Interviewer: The target is an iron-sulfur cluster assembly accessory protein from Thermodesulfobacteriota: MLEITVSAEVVKKFKSILSEENNEDAVFRIRETKVGGGCKSHMELRVGIDEREDPDEEQEIKVDGLPFVVSNEVIDSYGEKFSVAADENGMPAVKTPGRMPDCTRPSCSLGSA

The starting nanobody, numbered sequentially, is: EVQLVESGGGLVQPGGSLTLSCAASGFTVSDNGIAWYRQAPGKKRELVAVISRKRRKFYMDSVKGRFTISRDNAKNSVYLQMNSLRAEDTAVYYCAKLSWVDLGGGDESKDYWGQGTLVTVSS

Designer: Every structure and every verdict on binding here comes from prediction, not measurement.

Interviewer: What happens with G104I and S109R in the binder's CDR3?

Designer: G104 grazes target R46, V47, M91 and P92, while S109 lies against target K34 and V35, with a backbone hydrogen bond to K34. The modelled interaction gets weaker. No reliable pose emerges, and the two effects can't be separated.

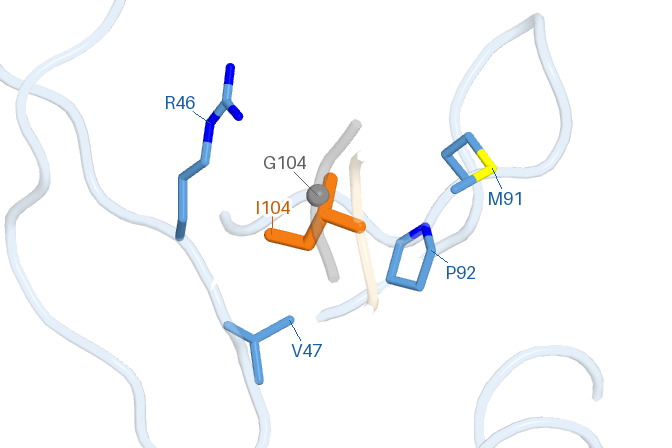
G104I near target R46, V47, M91 and P92, with the old residue gray, the new orange and the target blue. The close-ups each come from a single predicted structure, whose polar contacts are dashed; the discussion ignores those that don't recur across predictions.

Interviewer: And G104Y alone, at that lightly touching glycine?

Designer: It is less likely to bind than the start, by the model. Its placement is uncertain, but a ring may need more room than this spot offers.

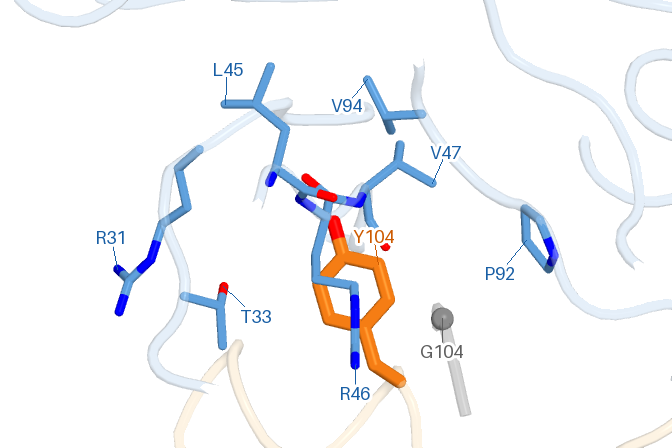
G104Y overlaid on the earlier pose, near target R46, V47 and P92.

Interviewer: What about S109D with K110V?

Designer: S109 has that hold on target K34 and V35, and K110 has no steady partner. The modelled interaction gets much stronger, making this the best design so far. D109 forms a salt bridge with target R31, V110 stays free, and several CDR2 contacts shift. The charge pair is a plausible cause, though neither mutation appears alone.

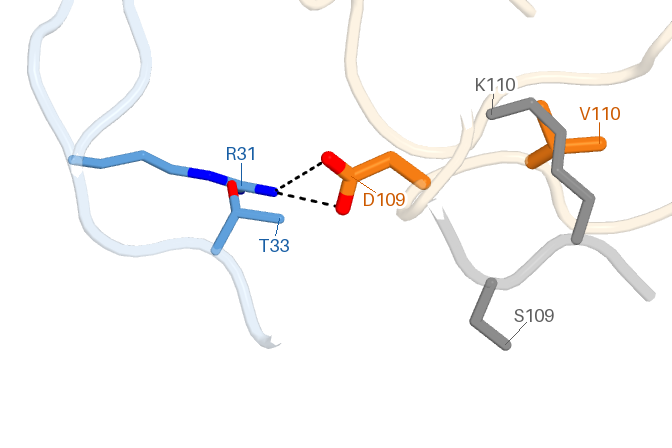
S109D and K110V near target R31 and T33, with the old binder overlaid on the new pose.

Interviewer: Carrying both forward, what does D102Q do?

Designer: D102 rests against target R46 and pairs with its charge. By the model, binding becomes far less likely. Glutamine still touches R46 but can't form the salt bridge, and the bridge from D109 to target R31 also goes. The negative charge seems to matter.

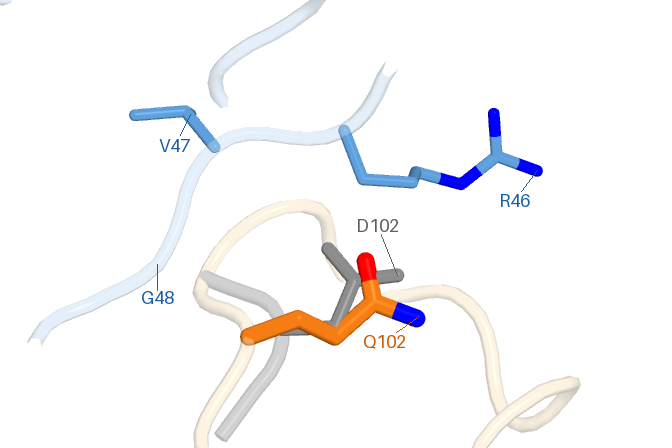
D102Q beside target R46, V47 and G48.

Interviewer: Suppose D102F comes with R53S, in CDR2.

Designer: Both old residues make salt bridges, D102 to target R46 and R53 to target E51. The predicted interaction is much weaker. There is no dependable pose, but neither replacement has the charge to keep its bridge.

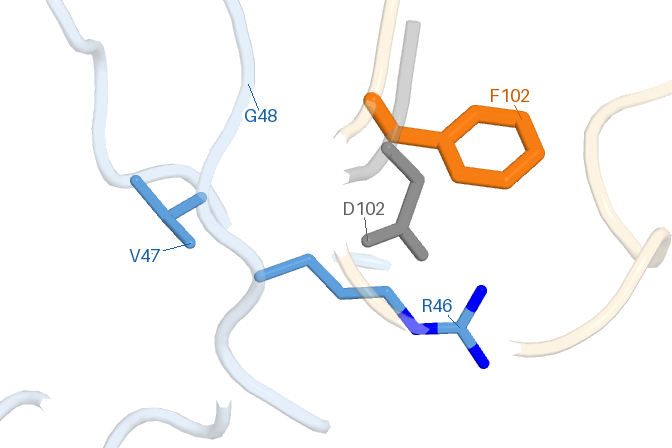
D102F beside target R46, V47 and G48.

Interviewer: How do V101Y and L103T fare?

Designer: V101 touches target I49, and their backbones share a hydrogen bond. L103 bonds likewise to target V47 and nestles among F14, I17, F28, G48 and I49. The model makes this mutant far less likely to bind and can't place it firmly. Small, polar threonine probably suits that greasy pocket poorly, though the tyrosine may contribute.

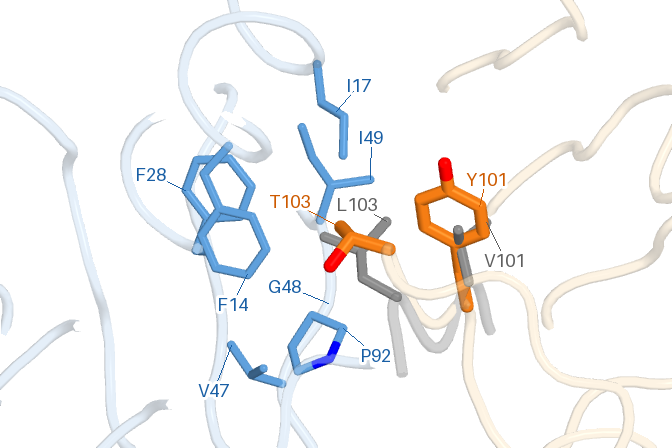
V101Y and L103T among target F14, I17, F28 and I49.

Interviewer: And just L103V, in that same pocket?

Designer: The modelled interaction weakens sharply, with no settled pose. Valine is hydrophobic too, but it is shorter and branches nearer the backbone, so the pocket apparently needs leucine's reach and shape.

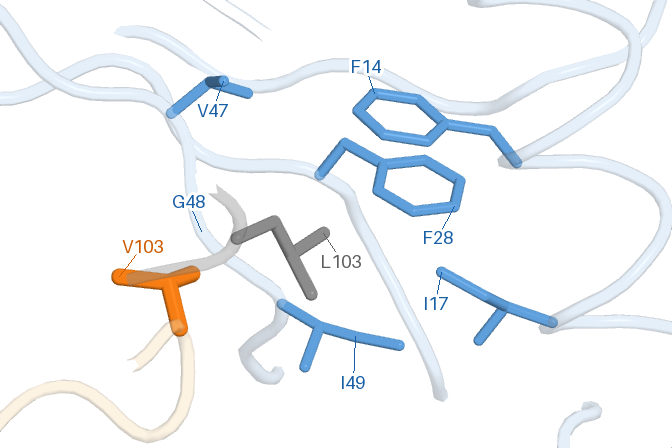
L103V overlaid on the earlier pose, among target F14, I17, F28 and I49.

Interviewer: What of V101E with D102L?

Designer: V101 lies along target I49, and D102 pairs with target R46. Binding is far less likely, by the model. Without a trustworthy structure, I can only suspect the removal of R46's partner, the new charge beside hydrophobic I49, or both.

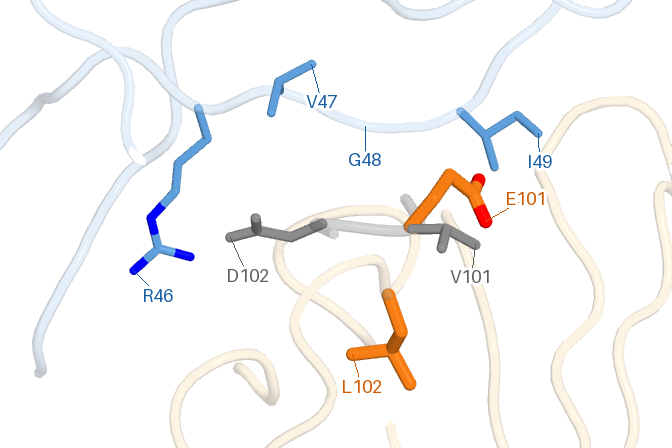
V101E and D102L along target R46 to I49.

Interviewer: How about F58W with L103H?

Designer: F58, in CDR2, covers target I17, M91 and P92, and L103 fills its pocket. A much weaker modelled interaction results, with no clear pose. Burying polar histidine could be costly, but this pair can't show whether tryptophan is tolerated.

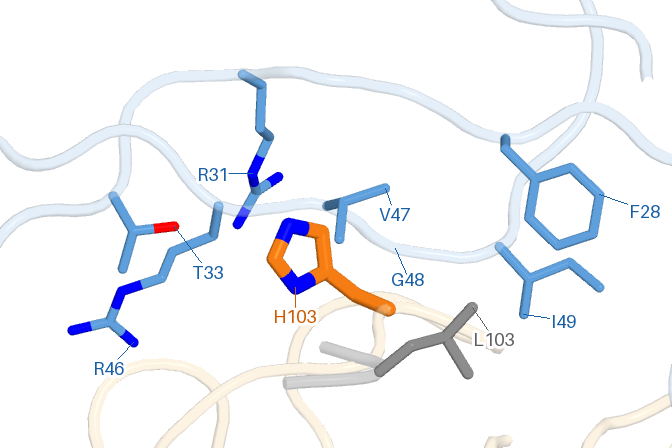
L103H overlaid on the earlier pose, near target F28, V47 and I49.

Interviewer: What do R56S and W100F do together?

Designer: R56, in CDR2, forms salt bridges with target D25 and E51, hydrogen-bonds to N23 and touches A26 and I49. W100 lies over target R31 and R46 to G48, and hydrogen-bonds to D50. The modelled interaction gets weaker. Serine hardly reaches the target, while phenylalanine keeps much of the packing but loses R46 and the D50 bond. Either change could be responsible.

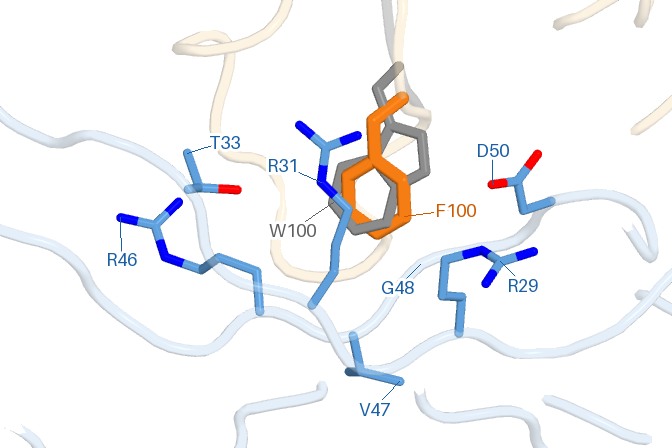
W100F among target R29, R31, R46 and D50.

Interviewer: And R56F with V101P?

Designer: Both old residues touch target I49, with R56 adding its salt bridges and V101 its backbone bond. This mutant is far less likely to bind, by the model, and its position is unresolved. Proline lacks a backbone NH and may disrupt the pairing with I49, though phenylalanine's share is unknown.

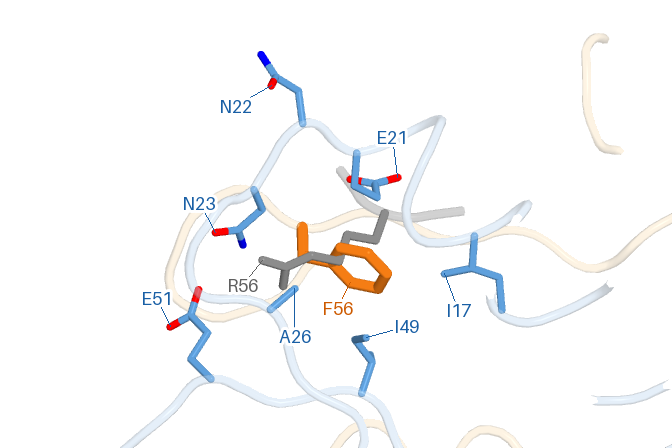
R56F near target N23, A26, I49 and E51.

Interviewer: What about E108G, in CDR3?

Designer: E108 leans on target T33 and V35 and makes another salt bridge to R46. The predicted interaction becomes much weaker. Glycine only brushes T33, so the lost charge and packing probably explain it.

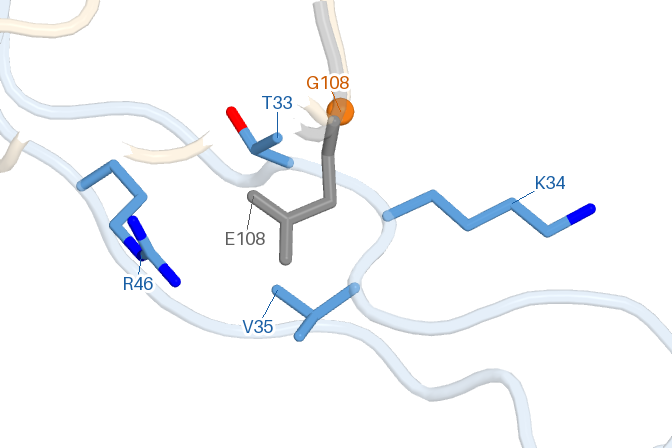
E108G near target T33, V35 and R46.

Interviewer: And nearby G106A?

Designer: G106 only skims target R46. The model rates binding far less likely. Alanine skims R46 too, while farther off, framework D61 loses its salt bridge to target K13. The local contacts don't explain the drop; perhaps the loop needs glycine's backbone freedom.

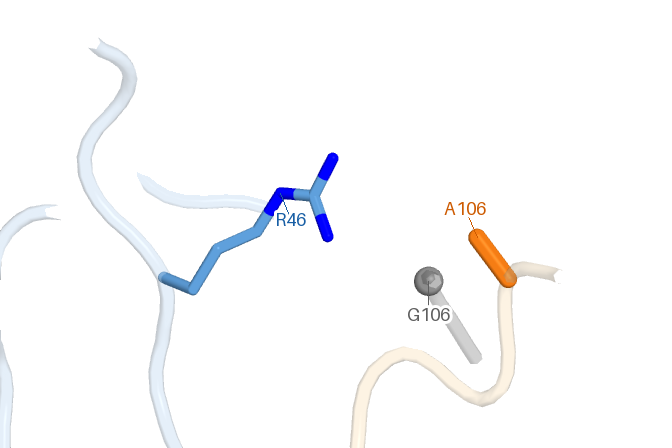
G106A beside target R46.

Interviewer: What does R56I do alone?

Designer: Arginine bridges to target D25 and E51 and contacts N23, A26 and I49. The modelled interaction gets stronger, and this becomes the best design so far. Isoleucine gives up both bridges but still touches N23 and I49. A compact hydrophobic group may suit this spot because it sheds water more cheaply than a charge does.

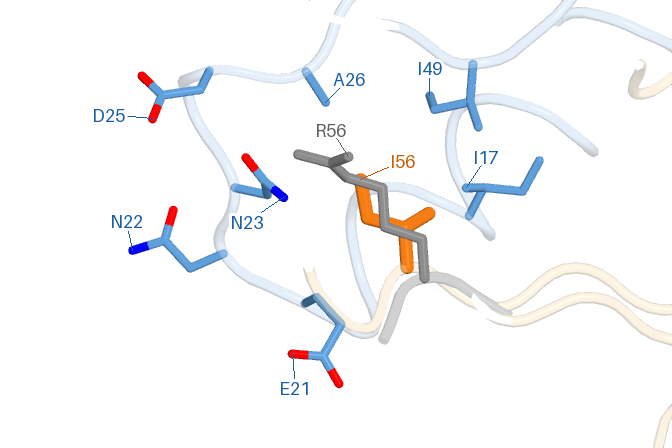
R56I near target N23, D25, A26 and I49.

Interviewer: With I56 kept, what about G104K?

Designer: Here G104 lightly contacts target V47, M91 and P92. Binding becomes less likely, by the model, even though lysine lies against target R46 and gains a salt bridge to D87. As with the other replacements here, glycine's small size or flexibility may be worth more than a side chain.

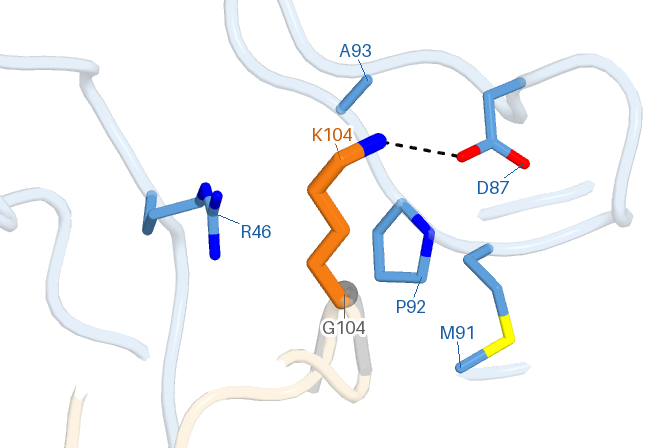
G104K near target R46, D87, M91 and P92.

Interviewer: And L103H by itself?

Designer: L103 still sits among target F14, I17, F28 and I49. The modelled interaction is far weaker, with no convincing pose. Histidine is therefore harmful even without F58W, probably because its polarity and shape mismatch the pocket.

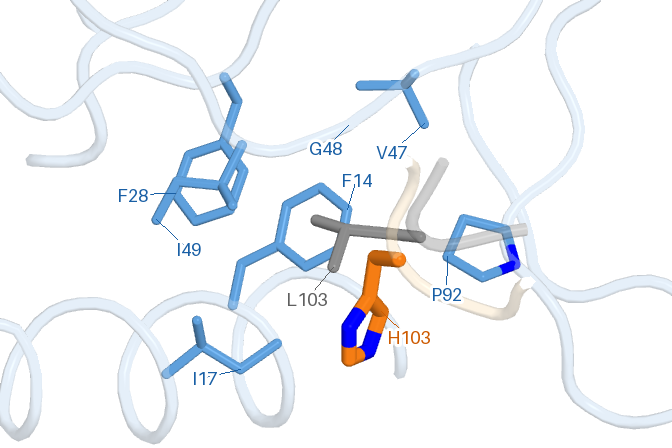
L103H among target F14, I17, F28 and I49.

Interviewer: What happens with I56L?

Designer: I56 touches target N23 and I49. The mutant is more likely to bind, by the model, and is now the best design so far. Leucine contacts target I17 and I49, and binder F58 picks up target K13. Branching farther from the backbone may help leucine reach the hydrophobic patch.

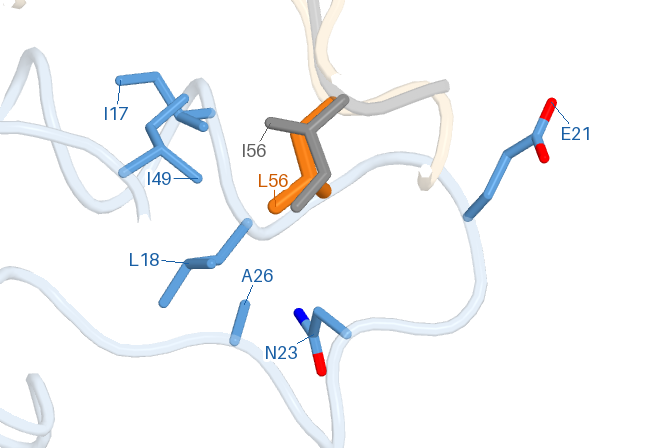
I56L near target I17, N23 and I49.

Interviewer: On that background, what about S52L and R55F in CDR2?

Designer: S52 grazes target I49, and R55 rests on target E21. The modelled interaction weakens. L52 meets target D50 and E51, and F55 meets D25, A26 and E51, with new polar bonds nearby. However, L56 loses target I17, and F58 loses target K13 and M91. The loop may be trading good hydrophobic packing for greasy groups set against acids.

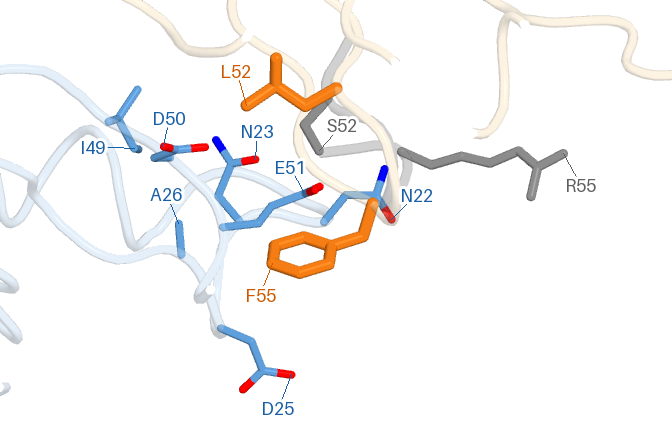
S52L and R55F near target D25, A26, D50 and E51, with the old binder overlaid on the new pose.

Interviewer: Which design ranks highest overall?

Designer: The one carrying R56L, S109D and K110V, whose modelled interaction is much stronger than the start's: EVQLVESGGGLVQPGGSLTLSCAASGFTVSDNGIAWYRQAPGKKRELVAVISRKRLKFYMDSVKGRFTISRDNAKNSVYLQMNSLRAEDTAVYYCAKLSWVDLGGGDEDVDYWGQGTLVTVSS

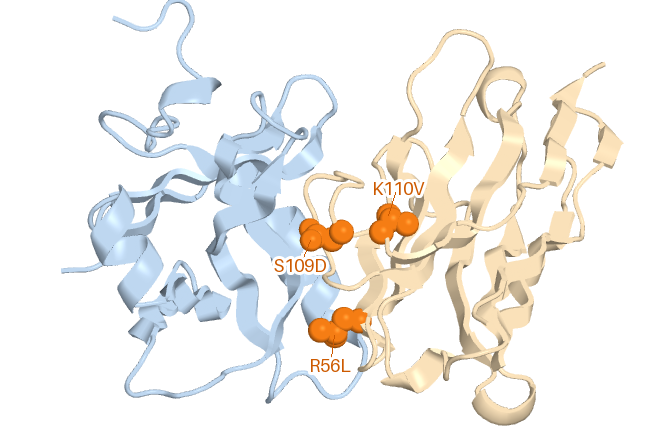
The final complex, with the target pale blue, the binder pale orange and the side chains of L56, D109 and V110 as orange spheres.

Interviewer: So what does this target want from a binder?

Designer: The predictions favor a hydrophobic center flanked by acids. Binder L103 fills the pocket of target F14, I17, F28 and I49, with binder L56 and F58 covering the surface around I17. Binder V101 and L103 make backbone bonds to the target strand at I49 and V47, with binder W100 packed alongside. Binder D102 and E108 pair with target R46, and binder D109 with target R31.

They disfavor shorter or polar residues at binder position 103, removing either acid that meets R46, and replacing binder G104 or G106. Extra contacts alone are no guide: predicted binding improves at position 56 as two salt bridges disappear, and worsens at 104 as one forms.